# Reading a minibinder interface against a DUF695 protein

The starting design was a 77-residue minibinder with no well-defined resting place on its target, a DUF695 domain-containing protein from Cerasicoccus, possibly a single domain of it. Every structure and binding effect described here was predicted by computer, not measured.

Target sequence: MSRPSPTKRTARFPEPVPARREGEMDGLPTVMIVNTALKGYAEADEFPYHVRIAVGYQSNDALLGLPTPKEIRTLESLEDSVLAAVRKAGTGHYIGNTSWNGVREYNFYVDEPEAVDARLEKLAEQQHRPIQYEIQEDPDWERVTFFFDYDQ

Starting binder: MRAVRTRSRGNGEFPEEFNKALIPQWVGGALELIDERLERGEIDREEYERLVAEAERLARESADAWEFLRRLRELLR

Predicted starting complex, target first:
Amino acid sequence: MSRPSPTKRTARFPEPVPARREGEMDGLPTVMIVNTALKGYAEADEFPYHVRIAVGYQSNDALLGLPTPKEIRTLESLEDSVLAAVRKAGTGHYIGNTSWNGVREYNFYVDEPEAVDARLEKLAEQQHRPIQYEIQEDPDWERVTFFFDYDQ
Amino acid sequence: MRAVRTRSRGNGEFPEEFNKALIPQWVGGALELIDERLERGEIDREEYERLVAEAERLARESADAWEFLRRLRELLR
Repeated sequence: MSRPSPTKRTARFPEPVPARREGEMDGLPTVMIVNTALKGYAEADEFPYHVRIAVGYQSNDALLGLPTPKEIRTLESLEDSVLAAVRKAGTGHYIGNTSWNGVREYNFYVDEPEAVDARLEKLAEQQHRPIQYEIQEDPDWERVTFFFDYDQ
Repeated sequence: MRAVRTRSRGNGEFPEEFNKALIPQWVGGALELIDERLERGEIDREEYERLVAEAERLARESADAWEFLRRLRELLR
């Protein structure tokens, strides 16, 4: 009896391959986490709505604009809440996040923008830290190409 | 050191309300850093009081959060 072949669903939701990259912008360090399995993703038009979620740190290294060790632990719980809010609203892909100058940004592509908007509005109202989000149509995934320009 | 250039995000700007809300959060972090310097003996009580007053003044006077952090870096150098 032969094993089942991989399905088209597996290719649509590939196993995540996270990578960490460090860089600099305007003289300050940046840190980026990206799911590299999504580079060149063939079905981008099925998830045409870019979601950008910016959160301000409550505690950061004032000289570097990066989170303190204490803040990193706090952000883990918040990150779980952000991911849950987007995933409960619809189907999508988590591209990755960036950290720079006191702000972390999460990037997703989703199929149900109105449901995501409603969930993120609720999340933002419940948090005591600054949260801003933006949802825009981007079927070519052009807003996140920078996550994948890492071989330079 | 190799630099990784992160792409600017469209207009790249946050709404004024979000930007202004960052300053109160970051004043707290600045005060924690100054507290730690006192605890480690790197500054005395007089210098501690001066740095706290200056950090709070910068929070009130800065036009936006990025200006606040820039000036704070100069203060804490």

Each mutant was built on, and compared with, the reference, meaning the best design up to that point. All swaps were in the binder.

## Mutant 1

Pro15Thr made predicted binding stronger and became the reference. The binder now had a defined pose, with Thr15, in a loop, resting against the target's strand residue Gln132 and hydrogen-bonding to it through both backbone and side chain. Proline has neither a backbone NH nor a hydroxyl, so threonine plausibly supplied a missing polar anchor.

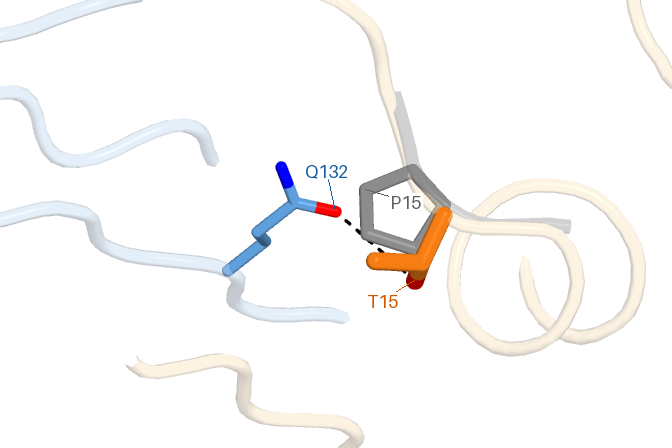
Pro15Thr beside target Gln132, with the old side chain gray, the new one orange and the target's residues blue. Only one of the repeated predictions is pictured each time, with dashes for its possible hydrogen bonds; the text follows the consensus of the predictions, so the two can differ.

## Mutant 2

Phe18Val + Glu32Asp was predicted to impair binding. Both positions lay in helix 1. Phe18 had covered the target's Ala54, Val55, Pro130, Ile131 and Gln132, whereas Glu32 had no lasting partner. The pose became uncertain, perhaps because valine was too small to span that largely nonpolar patch.

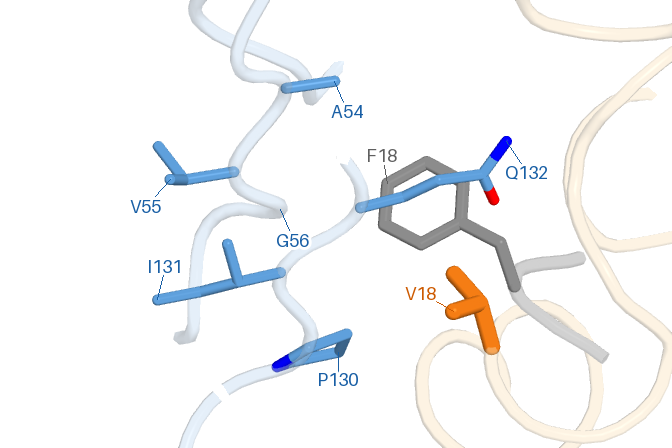
Phe18Val near target Ala54, Val55, Pro130 and Ile131.

## Mutant 3

With Phe18Val + Ala21Leu, the modelled interface deteriorated sharply. No reliable pose remained. Ala21, about a helical turn beyond Phe18, had rested on target Pro130. Enlarging it did not make up for removing the ring, and may have added crowding.

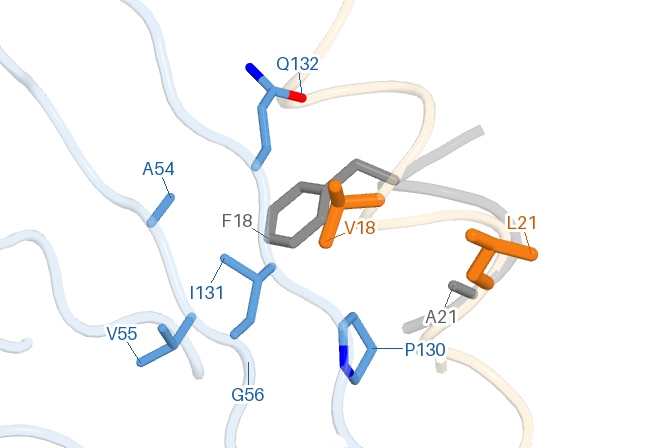
Overlay of Phe18Val + Ala21Leu near target Ala54, Pro130 and Gln132.

## Mutant 4

Leu72Ile + Arg73Asn was computed to be unfavorable. In helix 3, Leu72 had leaned on target Leu63, while Arg73 lay against Leu28 and Leu63 and hydrogen-bonded to Asn101 and the backbone of Ala62 and Leu63. The mutant had no settled position. Asparagine probably lacked arginine's reach, though isoleucine's different branching could also have mattered.

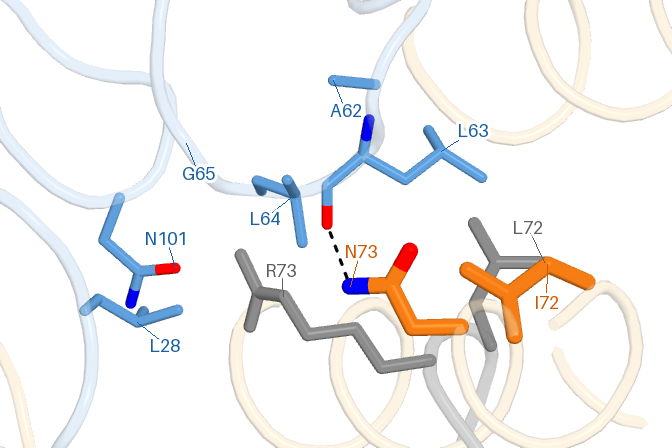
Leu72Ile + Arg73Asn near target Leu28, Ala62, Leu63 and Asn101.

## Mutant 5

Predicted binding was much weaker for Phe18Tyr + Leu72Lys + Leu76Val. Tyrosine added a hydroxyl at the patch around target Ala54, lysine put a charge where leucine had met Leu63, and valine shortened a side chain that only grazed Leu63. Any of these might have cost the binder its defined pose.

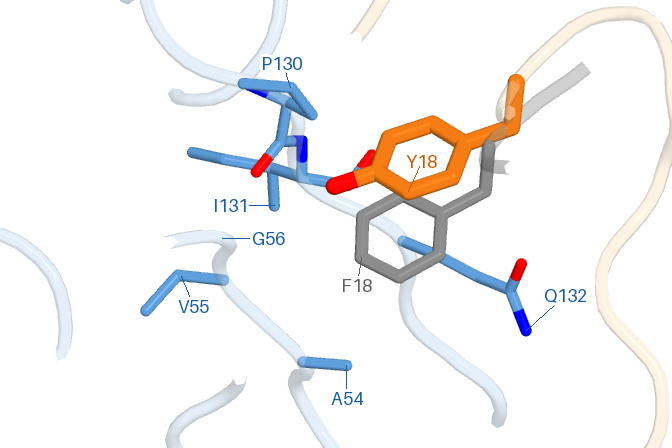
Overlay of Phe18Tyr near target Ala54, Val55 and Pro130.

## Mutant 6

The modelled interaction got far weaker with Met1Phe + Phe18Leu + Glu36Gln. Met1 had merely brushed target Gln127 and His128, and Glu36 had no steady contact, leaving Phe18 the likeliest reason the pose dissolved. Leucine is hydrophobic but lacks the ring's broad, flat face.

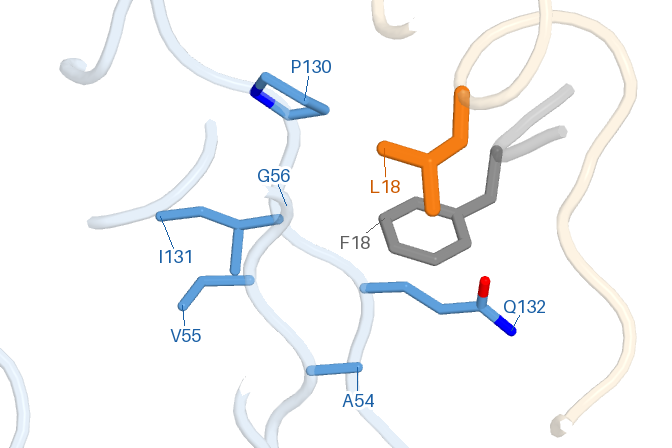
Phe18Leu near target Ala54, Pro130 and Ile131.

## Mutant 7

Ala3Trp + Glu13His + Glu36Leu weakened predicted binding. In the binder's opening loop, Ala3 had sat against target Ala124 and Glu13 had made a backbone hydrogen bond to Gln132; Glu36 had no regular partner. The placement became unreliable. Tryptophan may have been too bulky, but the contacts did not single out a cause.

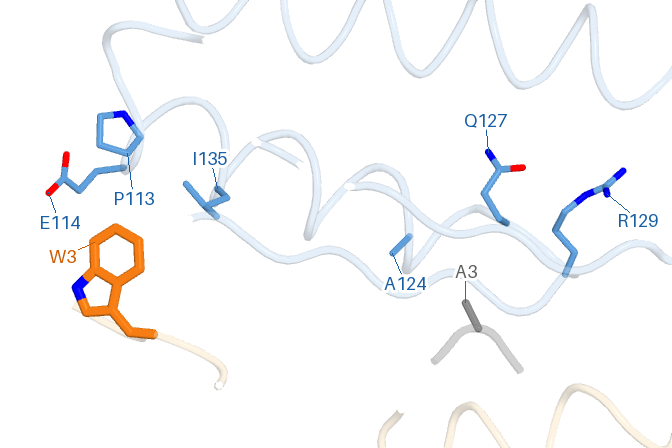
Overlay of Ala3Trp near target Ala124, Gln127 and Arg129.

## Mutant 8

For Ala30Glu + Leu33Phe, the modelled interface deteriorated. In helix 1, Leu33 had nestled against target Leu63, while Ala30 held no steady contact. Either a larger, stiffer ring or a new charge nearby could explain why no clear pose emerged.

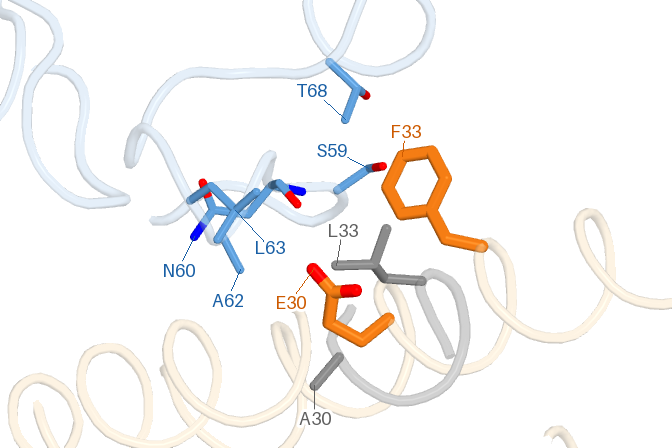
Ala30Glu + Leu33Phe near target Asn60, Ala62 and Leu63.

## Mutant 9

Arg7Val + Trp66Gln was predicted to improve binding and became the reference. The loop residue Arg7 gave up a salt bridge with target Asp117, and Trp66, in helix 3, its contact with Asn101. Neither replacement found a steady partner.

Elsewhere, binder Phe14 gained contact with target Arg52, and binder Trp26 met Asn60 and Gly65 while losing Val103 and a hydrogen bond to the Tyr57 backbone. Binder Leu69 left Asn101. These exchanges did not clearly explain the gain.

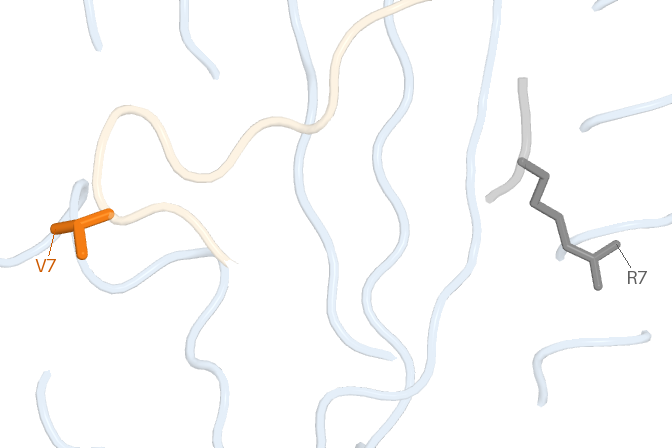
Overlay of Arg7Val, with no target residue close enough to draw.

## Mutant 10

Gly29Leu, on its own, made the modelled interaction weaker. This helix 1 glycine had only skimmed target Asn60 and Ala62, whereas leucine pressed against Gln58, Ser59, Asn60 and Leu63. The binder shifted, gaining some contacts but separating its Phe14 from Arg52, Trp26 from Asn60 and Leu76 from Leu63. The added bulk seemingly acted as a wedge: more local contact need not improve the whole fit.

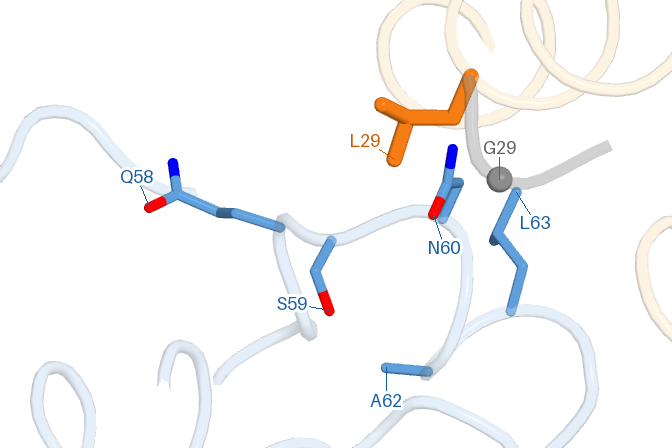
Gly29Leu near target Gln58, Ser59, Asn60, Ala62 and Leu63.

## Mutant 11

Trp26Asn was computed to be strongly unfavorable. From helix 1, the indole had stretched across target Asn60, Ala62, Gly65, Asn101 and Gly102, and this swap alone left the binder without a dependable pose. Small target residues leave backbone exposed, a surface that a broad ring can presumably cover far better than a short amide.

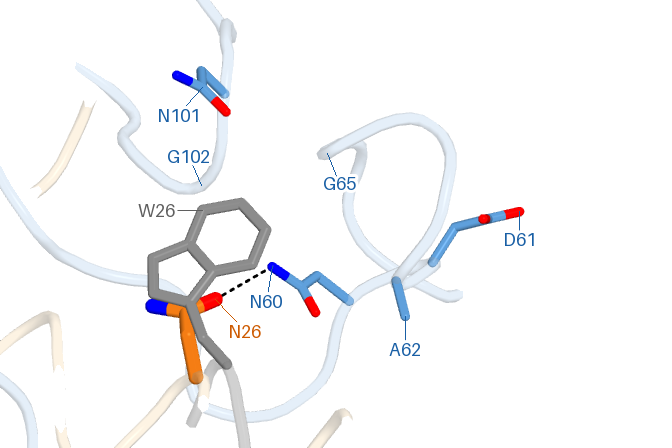
Trp26Asn near target Asn60, Ala62, Gly65, Asn101 and Gly102.

## Mutant 12

Leu33Met + Arg73Val greatly weakened predicted binding. The pose was no longer defined. Methionine kept a nonpolar chain where Leu33 had met target Leu63, but valine's side chain could not reproduce Arg73's hydrogen bonds to Asn101 and the Ala62 and Leu63 backbone. As in mutant 4, arginine was the main suspect, though not tested alone.

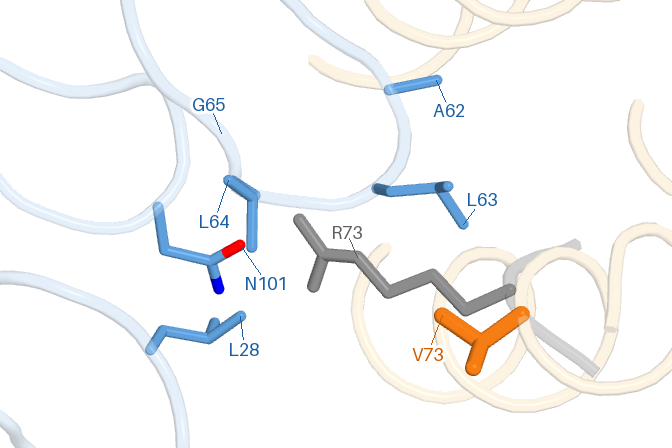
Overlay of Arg73Val near target Ala62, Leu63 and Asn101.

## Mutant 13

Arg9Ala + Ala30Leu was predicted to impair binding severely. Arg9 had only grazed target Arg143, and Ala30 target Ala62, so the lost pose was hard to explain from contacts. Leucine may have crowded the approach of helix 1, as suspected at position 29.

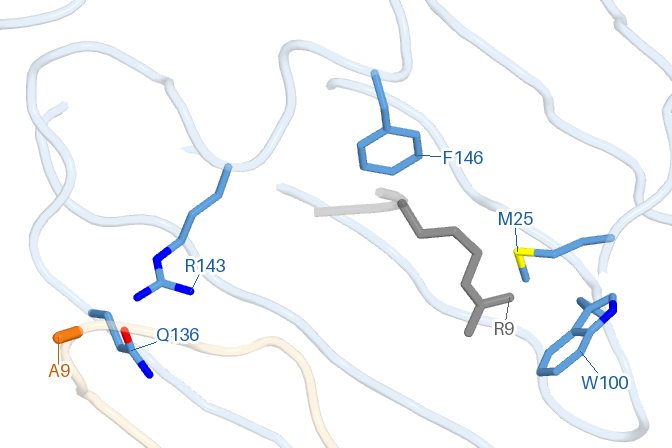
Overlay of Arg9Ala near target Met25, Arg143 and Phe146.

## Mutant 14

With Thr6Val + Phe14Met, the modelled interface improved, giving a new reference. In the loop, Val6 settled against target Gln132, where threonine had no steady contact. Met14 kept Phe14's contacts with Ala54 and Glu105 but not Arg52 or Val103, and binder Phe18 gained Val55. The added nonpolar packing may have outweighed the losses, but neither swap was isolated.

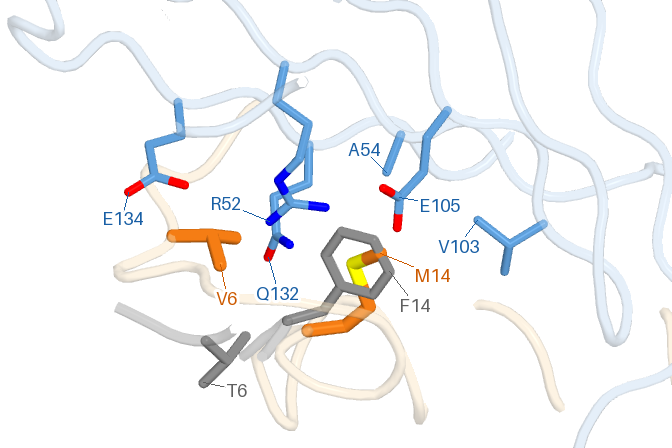
Thr6Val + Phe14Met near target Arg52, Ala54, Glu105 and Gln132.

## Mutant 15

Met14Tyr + Leu22Gln made the modelled interaction much weaker. Met14 had touched target Ala54 and Glu105, and Leu22, in helix 1, had covered Gly56 and Pro130. The binder no longer settled in one place. A polar amide seemed ill-suited to that nonpolar surface, although this pair could not separate the two swaps.

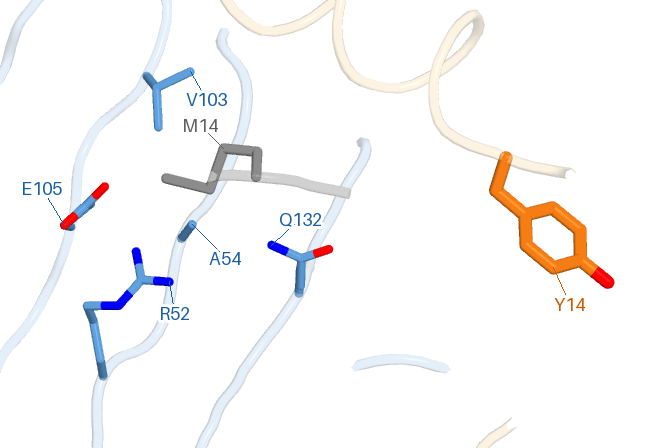
Overlay of Met14Tyr near target Ala54, Val103 and Glu105.

## Mutant 16

Predicted binding fell steeply with Phe18Gln + Leu22Ile. Both original residues had shared target Pro130, with Phe18 also spanning the neighboring strands. No trustworthy pose survived. Glutamine removed the aromatic face and isoleucine moved a branch toward the backbone, either of which could have spoiled the packing.

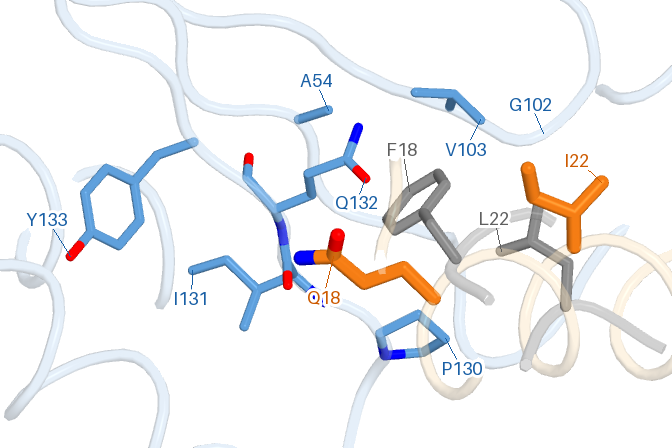
Overlay of Phe18Gln + Leu22Ile near target Ala54, Val103 and Pro130.

## Mutant 17

Val6Thr + Asn11Asp was computed to be unfavorable. Restoring threonine traded the contact with target Gln132 for glancing ones with Ile135 and Gln136, while Asp11 lost asparagine's light touch on Met25. This fitted a useful role for Val6, although the new charge could also have contributed.

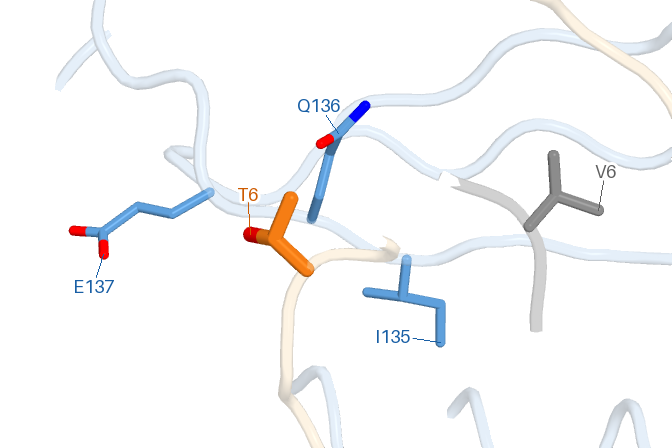
Overlay of Val6Thr near target Ile135, Gln136 and Glu137.

## Mutant 18

Met14Tyr + Pro24Leu + Arg70Val made predicted binding much stronger and became the reference. Tyr14 lay on target Ala54 and Val103 and hydrogen-bonded to Glu105, which suggested that Leu22Gln had been the problem in mutant 15. Leu24 made no steady contact, like the proline before it, but may have regularized helix 1. Val70, in helix 3, brushed Leu28 and Asn101, where arginine had no lasting partner.

The binder shifted, and its Gln25 and Trp26 gained hydrogen bonds to the target's Tyr57 backbone. Trp26 exchanged Asn60 and Gly65 for Ser59, and Phe18 left Val103. The credit could not be divided among the swaps.

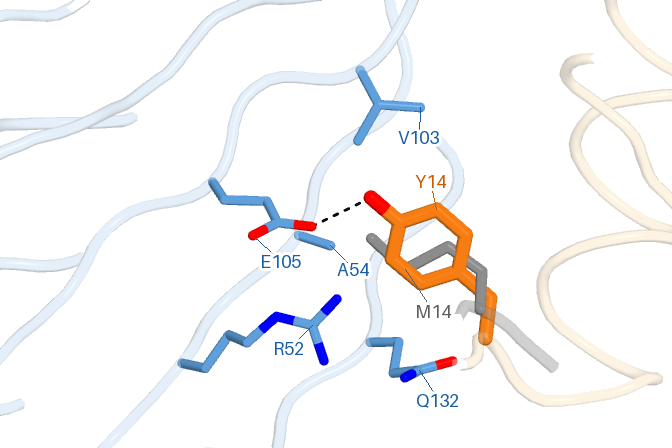
Met14Tyr near target Arg52, Ala54, Val103 and Glu105.

## What the target wants from a binder

Mutant 18 was the best design overall, with a confidently modelled interface and far stronger predicted binding than the start. It carried Thr6Val, Arg7Val, Phe14Tyr (by way of methionine), Pro15Thr, Pro24Leu, Trp66Gln and Arg70Val.

Final binder: MRAVRVVSRGNGEYTEEFNKALILQWVGGALELIDERLERGEIDREEYERLVAEAERLARESADAQEFLVRLRELLR

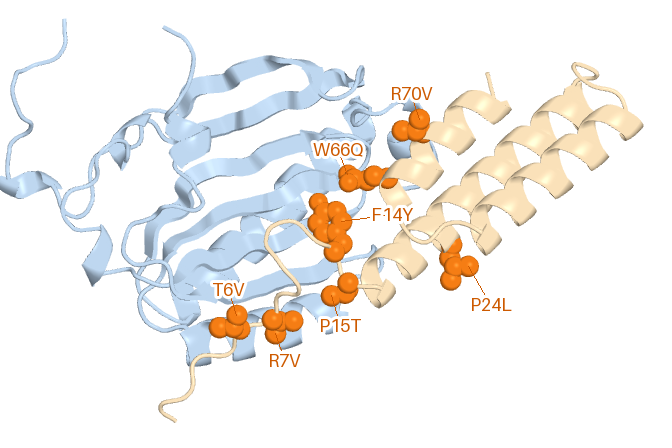
The final complex, with the target pale blue, the binder pale orange and side chains that differ from the start as orange spheres.

On the target's strands and adjoining Pro130, the predictions favored nonpolar packing edged with hydrogen bonds. Binder Phe18 covered the patch from Ala54 to Ile131, with small Ala21 and nonpolar Leu22 on Pro130. Thr15 offered hydrogen bonds to Gln132, and Tyr14 combined a ring for packing with a hydroxyl for Glu105.

Around the target's Tyr57 to Leu63 stretch and Asn101 loop, they favored the broad ring of binder Trp26 and leucines at 69, 72 and 76. Polar side chains completed the fit: binder Gln25 bonded to the Tyr57 backbone, Gln66 in the final pose to the Trp100 and Asn101 backbone, and long Arg73 to Asn101 and the Ala62 backbone.

The clearest things to avoid, as tested singly, were a small polar residue at binder position 26 and bulk at 29. The predictions also argued against replacing Phe18, Leu22, Leu33 or Arg73, or enlarging Ala30, though those swaps were only ever made alongside others.